User: A tryptophan in a loop is the most distinctive residue of this site, on a DUF3343 domain-containing protein from Eubacteriales. An antibody Fv, made of VH and VL, is modelled against it.
Target sequence: MKNPSLMIFRSVTYAQRAGRALEKQGITTYMLRSQAILGGGSCSYALKVEPKQLERSLEILRQCQISVNGVYVLDRWGHYQKAQ
Starting VH and VL: VH: QVQLVQSGAEVKKPGASVKVSCKASGYDITKSITSWVRQAPGQGIEWMGWIYPKRRIINYAQKVQGRVTMTTDRSTSTAYMDLRSLRSDDTAVYYCARYGIIGPTRFRDDWTIDVWGQGTTVTVSS VL: DVVMTQSPLSLPVTLGQPASISCRSSQSVLDYYGNTWLNWFQQRPGQSPRRLIYKVSNRASGVPDRFSGSGSGTDFTLKISRVEAEDVGFYYCMQDVQLPITFGGGTKVEIK

The predicted pose of the binder on its target:
């Protein structure tokens, strides 16, 4: 997956639920610990998603009432910035 | 208002180091990218690198990799560019520049250089 | 690295007449999202650069409407519709999509 967007979740359980809901709708995701990409002191769980699928993914999760704790996207130079 | 004010001119001998300061006002220097470029006499503009303190991102141009260190001091709102092992071809005007937001999209802010410091002349001569 | 080539290197112009500066990139300056990151800066004599145009054709705040940018692919143009005395100086294109950030060699605009 090239230049993935990240959705941050408060627990592995939320990330797993989100991943299953998105895969059911044909959206491929990969789970990781947010520290592996974003760094920092807090340990959170993230799903990687194709950037073109980010908006659709957030809408599916909203409809499934699965809370997303943060969204990060790559800028054009390969640095993550917080989108929401 | 956003402003970048740089330290004064420097004259150095080959082999020395120079540390140029860039004091920012009107914004939080740690939440923005500060870029450093230089312009040798009669020549164009060459990018040296940049620093984004909030994300702990630093990138140096290959030409100066190993000789340059870019830092920030949040308490004084000042960025620094330290160039070591100076050579005569390092003679230039050095600029700091801020990346500002030019327009948000739904998920990201786009950035480009919007404000420049006044420049710092560094002369390296025997 | 993306090489930015400007022409002409020197551009003597008559006051009130148009001026046109060309910039060519050695490769695409399109990002993953379809934006073209080609910018123009003005450097008046003895001053630091200031932003004129970003993303090919967007004028920065406070830039007079006699300045316009255009182009696509690898070929870009900065135009001044009617040159004024204050427009004397150097003009640089810059690509801001790939590291290292690279600038054109500059075009000196002067009144003849």
């Amino acid at each position: 997956m090239k230049n993935p967007s990240l959705m941050i979740f408060r627990s592995v359980t939320y990330a797993q639920r989100a991943g299953r809901a998105l895969e059911k709708q044909g959206i491929t995701t990969y789970m990781l610990r947010s520290q592996a990409i974003l760094g920092g002191g807090s340990c959170s769980y993230a799903l990687k998603v194709e950037p073109k699928q980010l908006e659709r993914s957030l809408e599916i999760l909203r409809q499934c009432q699965i809370s997303v704790n943060g969204v990060y996207v790559l800028d054009r130079w390969g640095h993550y910035q917080k989108a929401q | 208002q956003v402003q970048l004010v740089q330290s004064g001119a420097e004259v150095k001998k080959p082999g020395a180091s120079v540390k140029v300061s860039c004091k920012a006002s009107g914004y939080d220097i740690t939440k923005s990218i500060t870029s450093w470029v230089r312009q040798a006499p009669g020549q164009g503009i060459e990018w040296m690198g940049w620093i984004y303190p909030k994300r702990r991102i630093i990138n140096y141009a290959q030409k100066v990799q190993g000789r340059v260190t870019m830092t920030t001091d949040r308490s004084t709102s000042t960025a620094y560019m330290d160039l070591r092992s100076l050579r005569s071809d390092d003679t230039a005007v050095y600029y700091c520049a801020r990346y500002g937001i030019i327009g948000p999209t739904r998920f990201r802010d786009d950035w480009t250089i919007d404000v420049w410091g006044q420049g710092t002349t560094v002369t390296v001569s025997s | 690295d993306v090489v930015m080539t400007q022409s002409p290197l020197s551009l003597p112009v008559t006051l009130g007449q148009p001026a046109s500066i060309s910039c060519r990139s050695s490769q695409s300056v399109l990002d993953y999202y379809g934006n073209t990151w080609l910018n123009w800066f003005q450097q008046r004599p003895g001053q630091s650069p200031r932003r004129l145009i970003y993303k090919v054709s967007n004028r920065a705040s406070g830039v007079p409407d006699r300045f316009s940018g255009s182009g696509s692919g690898t070929d870009f143009t900065l135009k001044i519709s009617r040159v004024e005395a204050e427009d004397v100086g150097f003009y640089y294109c810059m690509q801001d999509v790939q590291l290292p950030i690279t600038f054109g060699g500059g075009t000196k605009v002067e009144i003849k």
What does the antibody do there?

Reply: Structures and outcomes here are all computed, not measured, so experiments could disagree. Numbering runs sequentially along each chain. The target's Trp77 is modelled against VH Ile33, Trp50, Tyr99 and Trp111, and against VL Asp96. Beside it, the target's Arg76 pairs with Asp96. Further along, VH Phe107 sits in a mostly greasy patch by the target's Leu54, Leu58, Val73 and Ala83, and VH Arg106 forms a salt bridge with Glu55.

User: Take a mutant with two VH substitutions: leucine in place of Ile57 in CDR-H2, which packs against the target's His79, and tyrosine in place of Phe107 in CDR-H3. How does it bind compared with the parent sequence?

Reply: It is predicted to bind more weakly, so the parent sequence stays. The model gives no reliable placement for either new side chain. Tyrosine's added hydroxyl may suit the greasy patch poorly, but the two substitutions aren't separated.

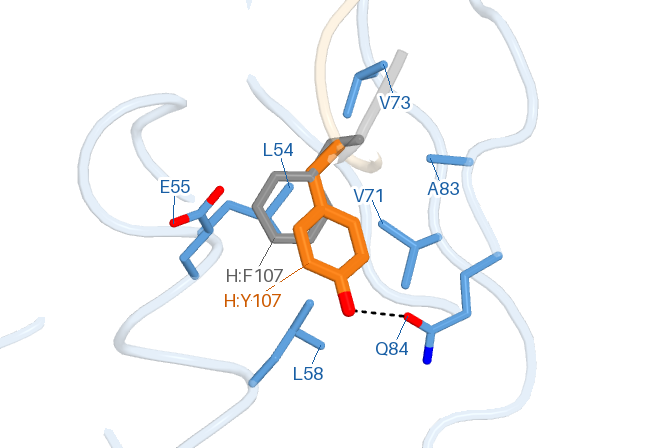
VH tyrosine (orange) in place of Phe107 (gray), near the target's Leu54, Leu58 and Val73 (blue). In every panel, a dashed line is a polar contact in that particular model; a bond that most other predictions lack is treated as absent in the text.

User: True or false: arginine in place of VL Trp37, a CDR-L1 residue lying against the target's Arg76, makes a weaker binder.

Reply: True, by prediction: the mutant becomes weaker, and the parent sequence is kept. The new contacts can't be read with confidence. The likely reason is charge, since arginine puts a second positive group near Arg76, where a flat aromatic ring had been.

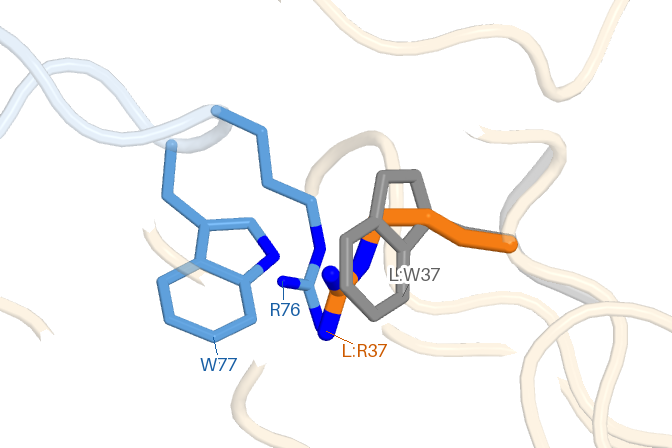
VL arginine in place of Trp37, laid onto the earlier design's pose, near the target's Arg76 and Trp77.

User: Next, tyrosine in place of VH Trp50 in CDR-H2, which packs on the target's Trp77 and His79, together with valine in place of VL Asp96 in CDR-L3. Asp96 has a salt bridge with Arg76 and hydrogen bonds to Arg76 and Trp77. Is this an upgrade?

Reply: No, it is a predicted downgrade, and the parent sequence is unchanged. Neither new residue has a trustworthy pose. Valine has no charge to pair with Arg76, which may be part of the cost, though the tyrosine could contribute too.

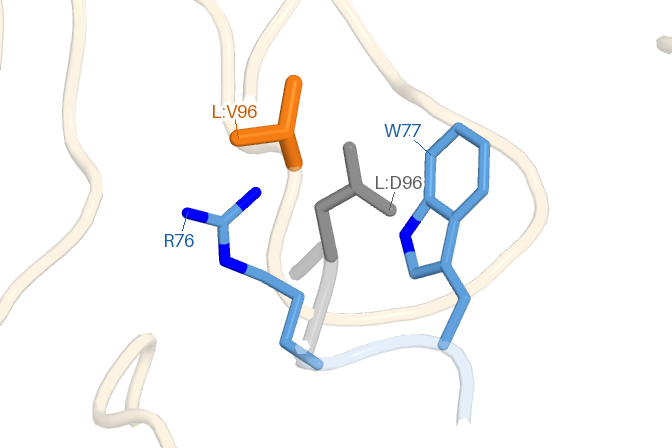
VL valine in place of Asp96, near the target's Arg76 and Trp77.

User: Assess a VH pair: arginine in place of Ile33 in CDR-H1, which packs on Trp77, and serine in place of Phe107, which fills the patch around Leu54 and Leu58. Does it gain or lose affinity?

Reply: Likely neither; predicted affinity roughly holds, and the parent sequence stays. Arg33 keeps its packing on Trp77 and adds a salt bridge with the target's Asp75. Ser107 makes only slight contact with Val73, and VH Arg106 loses its salt bridge with Glu55. The new charge pair may offset what is lost, but the pair can't show each substitution's share.

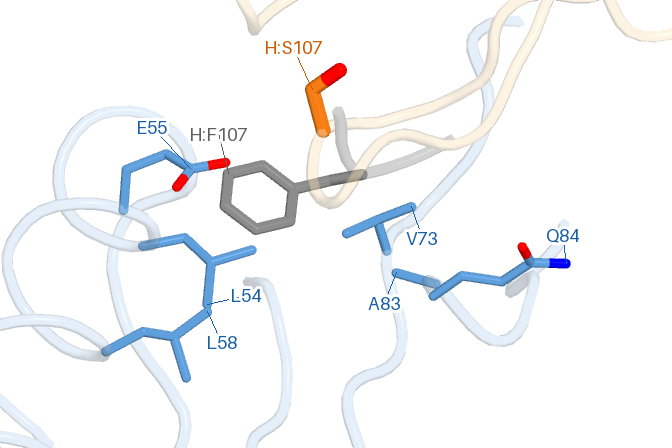
VH serine in place of Phe107, near the target's Leu54, Leu58 and Val73.

User: A four-fold mutant now. In CDR-H3, aspartate replaces Arg106, the partner of Glu55; tyrosine replaces Phe107; and glycine replaces Trp111, which packs on Trp77 and has a backbone hydrogen bond to Arg76. In VL, serine replaces Asp96. How does its affinity compare with the parent sequence's?

Reply: It falls short of the parent sequence in the predictions, so nothing is carried forward. No new contact can be placed with confidence. Aspartate would set negative charge against Glu55, and serine removes the charge facing Arg76; either could hurt, and the blame can't be divided.

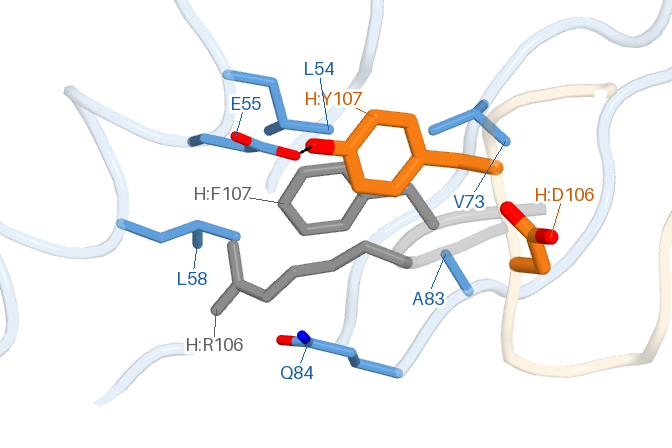
VH tyrosine in place of Phe107 and aspartate in place of Arg106, near the target's Leu54, Glu55 and Leu58.

User: Then glycine in place of VL Asp96 alone, the residue bound to Arg76 and Trp77. How does this mutant bind?

Reply: More weakly than the parent sequence, according to the predictions, and the parent is retained. The new pose is too uncertain to read. Here Asp96 is the only change, so the loss belongs to it. Glycine has no side chain, and so no charge to offer Arg76, which probably matters.

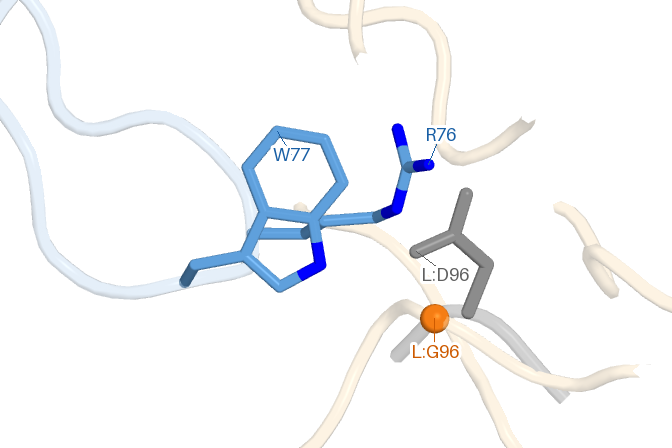
VL glycine in place of Asp96, laid onto the earlier design's pose, near the target's Arg76 and Trp77.

User: True or false: alanine in place of VL Val97, the CDR-L3 neighbour that makes only slight contact with Arg76 and Trp77, gives a weaker binder.

Reply: False; it is predicted to become a stronger one, and Ala97 joins the parent sequence. Ala97 itself still makes only slight contact with the same two residues, but VL Leu99 now packs on Trp77. The smaller side chain may leave room for that.

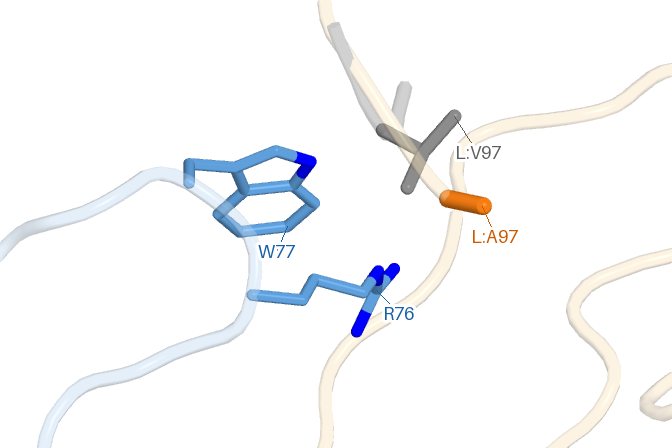
VL alanine in place of Val97, near the target's Arg76 and Trp77.

User: With Ala97 in place, put leucine in place of VH Arg108, a CDR-H3 residue packing on the target's Val73 and Gln81. Is that an upgrade?

Reply: No, more of a sidegrade: predicted binding is about level, and Arg108 stays. Leu108 keeps both contacts and adds Asp75. Swapping charge for grease changes little here, perhaps because the contacts are so similar.

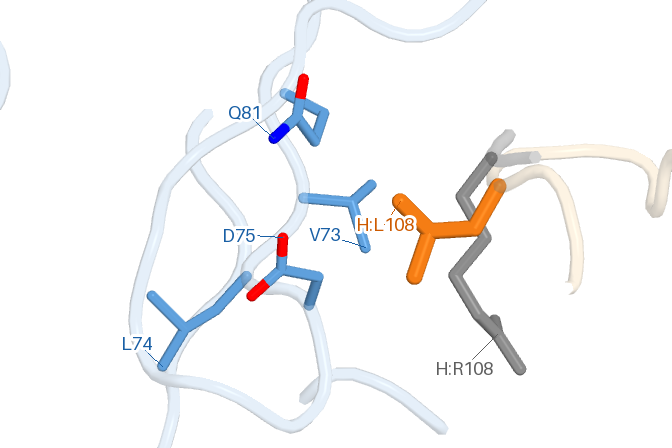
VH leucine in place of Arg108, near the target's Val73, Asp75 and Gln81.

User: Assess two more CDR-H3 substitutions: lysine in place of VH Asp109, whose backbone hydrogen-bonds to Gln81, and threonine in place of VH Trp111, which packs on Trp77 and whose backbone hydrogen-bonds to Arg76.

Reply: The mutant is likely to gain affinity, by prediction, and both Lys109 and Thr111 enter the parent sequence. Thr111 keeps the backbone bond to Arg76 but gives up the packing on Trp77, while Lys109 makes only slight contact with Gln81. These contacts don't explain the gain, and neither substitution can claim it alone.

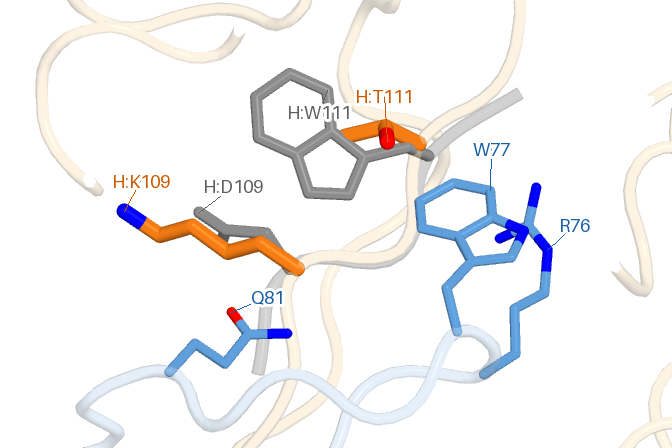
VH threonine in place of Trp111 and lysine in place of Asp109, near the target's Arg76, Trp77 and Gln81.

User: From that parent, consider leucine in place of VH Phe107, histidine in place of both VH Arg108 and VH Lys109, and tyrosine in place of VL Ala97. Phe107 fills the greasy patch; the other three touch the target only slightly. How does the affinity compare?

Reply: It falls far short of the parent sequence in the predictions, and all four substitutions are dropped. Tyr97 does gain packing on Arg76 and a backbone hydrogen bond to Trp77. Against that, Leu107 reaches only Leu54, His108 has no lasting contact, His109 makes slight contact with Val73, and VL Leu99 loses Trp77. Leucine, lacking the ring, may fill the patch less well, but the four changes are entangled.

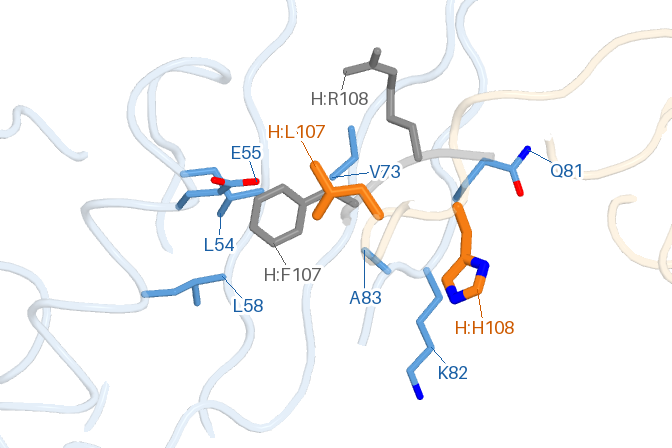
VH leucine in place of Phe107 and histidine in place of Arg108, near the target's Leu54, Leu58 and Val73.

User: Another four-fold mutant: proline in place of VH Asn59, which lightly touches His79; leucine in place of VH Tyr99, which packs on Trp77; serine in place of VH Arg106, paired with Glu55; and tyrosine in place of VL Asp96, paired with Arg76. How does it bind?

Reply: Much more weakly than the parent sequence, the models predict, so the parent is unchanged. No dependable contacts emerge for the new residues. Serine and tyrosine each remove a charge that had an opposite partner on the target, a plausible cause, though not an isolated one.

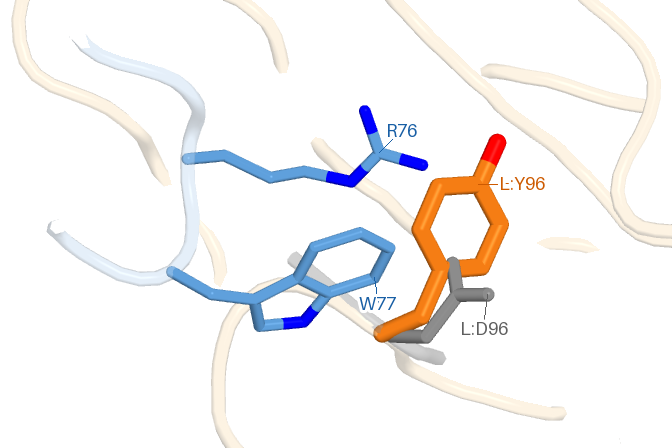
VL tyrosine in place of Asp96, near the target's Arg76 and Trp77.

User: True or false: leucine in place of VL Asp31, a CDR-L1 residue packing on Arg76, combined with arginine in place of VL Ala97, weakens the binder.

Reply: True, and the predicted loss is large; both are rejected. The new side chains have no clear placement. Together they remove a negative charge near Arg76 and add a positive one, which probably makes that corner repulsive, though their shares are unknown.

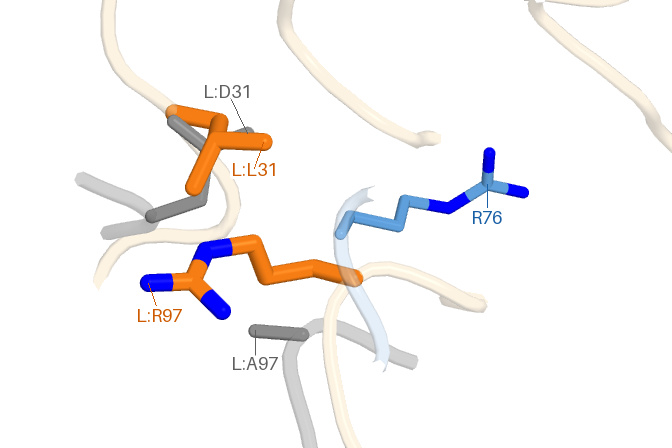
VL leucine in place of Asp31 and arginine in place of Ala97, near the target's Arg76.

User: Leucine in place of VH Arg108 again, but now beside Lys109 and Thr111, where Arg108 only lightly touches Val73, Leu74 and Gln81. Is it an upgrade?

Reply: No, this time it is a predicted downgrade, and Arg108 remains. Leu108 packs on Val73, Asp75 and Gln81, and Phe107 also gains Val73, while VL Tyr33 loses its hydrogen bond to the backbone of Leu74. More packing with a worse result means the contacts don't settle the reason. The same substitution was level before, so its effect depends on its neighbours.

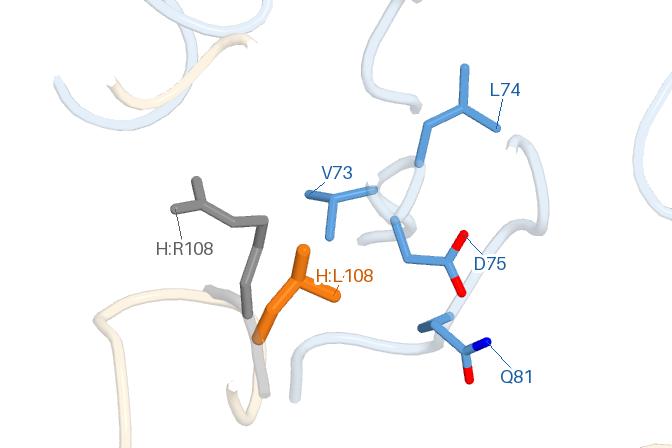
VH leucine in place of Arg108, in the parent with Lys109 and Thr111, near the target's Val73, Asp75 and Gln81.

User: Assess serine in place of VH Phe107 in the greasy patch, isoleucine in place of VH Thr112, which lightly touches Arg76, leucine in place of VL Tyr32, which packs on the target's Asn3 and Pro51, and isoleucine in place of VL Ala97.

Reply: The mutant is likely to lose a great deal of affinity, by prediction, and the parent sequence stands. None of the new poses is reliable. Small, polar serine probably leaves the patch poorly filled, but any of the other three may share the blame.

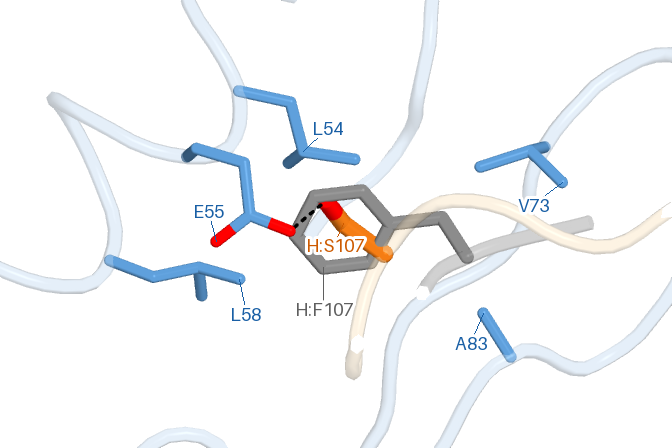
VH serine in place of Phe107, in the parent with Lys109 and Thr111, near the target's Leu54, Leu58 and Val73.

User: Four VH substitutions next: aspartate in place of Tyr52 in CDR-H2, and, in CDR-H3, aspartate in place of Tyr99, lysine in place of Pro104 and tyrosine in place of Asp110. Only Tyr99 has a lasting contact, packing on Trp77. How does the affinity compare?

Reply: It outperforms the parent sequence in the predictions, and all four are carried forward. Asp99 makes only slight contact with Trp77, and the other three still have no lasting contact. Elsewhere, VH Trp50 now packs on His79 and VH Asn59 hydrogen-bonds to it, while VL Tyr33 loses its bond to Leu74's backbone. The His79 contacts may help, but no single substitution can be credited.

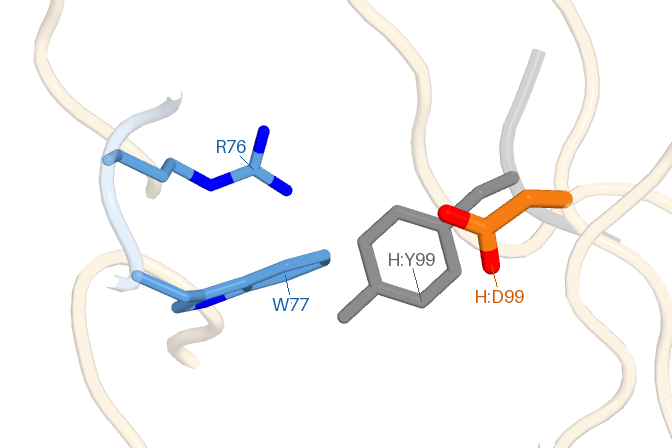
VH aspartate in place of Tyr99, near the target's Arg76 and Trp77.

User: In this new parent, how does serine in place of VH Lys54, a CDR-H2 residue with no lasting target contact, compare?

Reply: It is predicted to bind about as the parent sequence does, so Lys54 is kept. Ser54 has no lasting contact either, which fits the small effect.

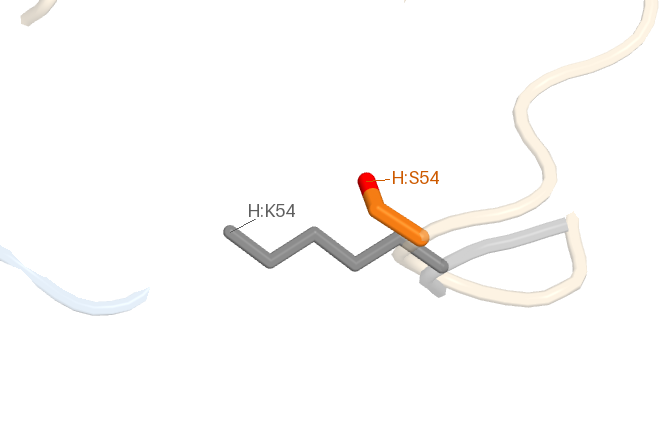
VH serine in place of Lys54, with no target residue close enough to be drawn.

User: True or false: threonine in place of VH Asp28, a CDR-H1 residue also without lasting contact, weakens the binder.

Reply: False; its predicted binding barely shifts, and Asp28 stays. Thr28 doesn't engage the target either, so losing the charge there probably matters little.

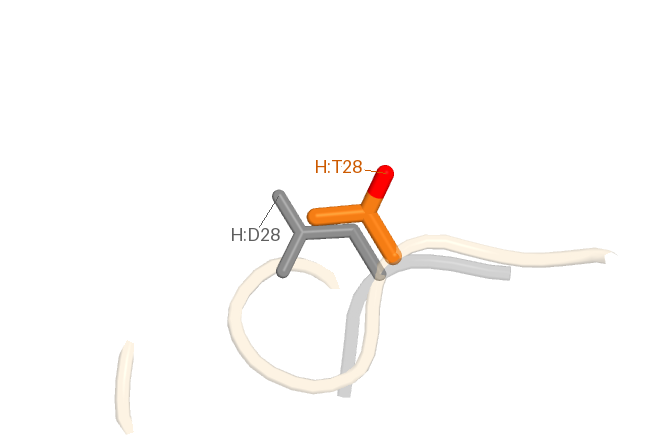
VH threonine in place of Asp28, with no target residue close enough to be drawn.

User: Which design is best overall?

Reply: The parent sequence carrying VL Ala97 and VH Lys109, Thr111, Asp52, Asp99, Lys104 and Tyr110. It is predicted to bind far better than the starting design, with moderate confidence in its modelled interface.
Final VH and VL: VH: QVQLVQSGAEVKKPGASVKVSCKASGYDITKSITSWVRQAPGQGIEWMGWIDPKRRIINYAQKVQGRVTMTTDRSTSTAYMDLRSLRSDDTAVYYCARDGIIGKTRFRKYTTIDVWGQGTTVTVSS VL: DVVMTQSPLSLPVTLGQPASISCRSSQSVLDYYGNTWLNWFQQRPGQSPRRLIYKVSNRASGVPDRFSGSGSGTDFTLKISRVEAEDVGFYYCMQDAQLPITFGGGTKVEIK

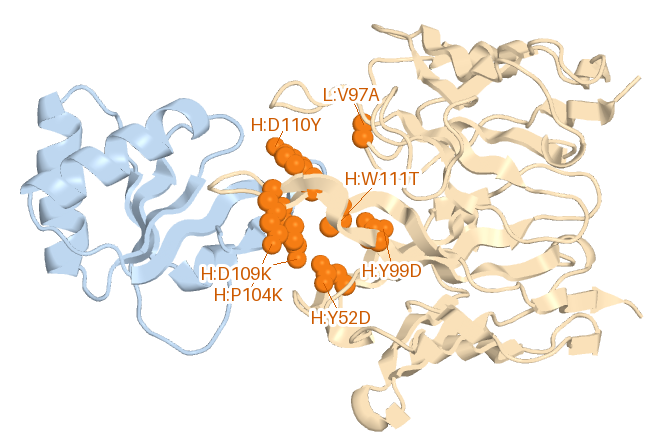
The whole final complex, with the target in pale blue, the binder in pale orange and the side chains that differ from the start as orange spheres.

User: What does this target want from a binder?

Reply: The predictions most clearly favor a negative side chain at VL 96, facing Arg76: glycine alone there is worse, and valine, serine and tyrosine all sit in losing combinations. They also favor an aromatic at VL 37 over a positive charge beside Arg76. At VL 97, small is best supported: alanine improves on valine, while tyrosine, arginine and isoleucine appear only in mutants that lose badly.

For the greasy patch, phenylalanine at VH 107 is the safest choice. Tyrosine, leucine and serine there go with losses, except when serine comes with Arg33 and binding holds level. A positive residue at VH 106 suits Glu55, though its value is never isolated. Around Trp77, more aromatic packing isn't always better, since the mutants that lose Trp111 and Tyr99 to threonine and aspartate improve, each alongside other changes. VH 108 depends on its neighbours, and VH 28 and 54 tolerate the substitutions tried. Above all, avoid adding positive charge near Arg76 or giving up the acid that pairs with it.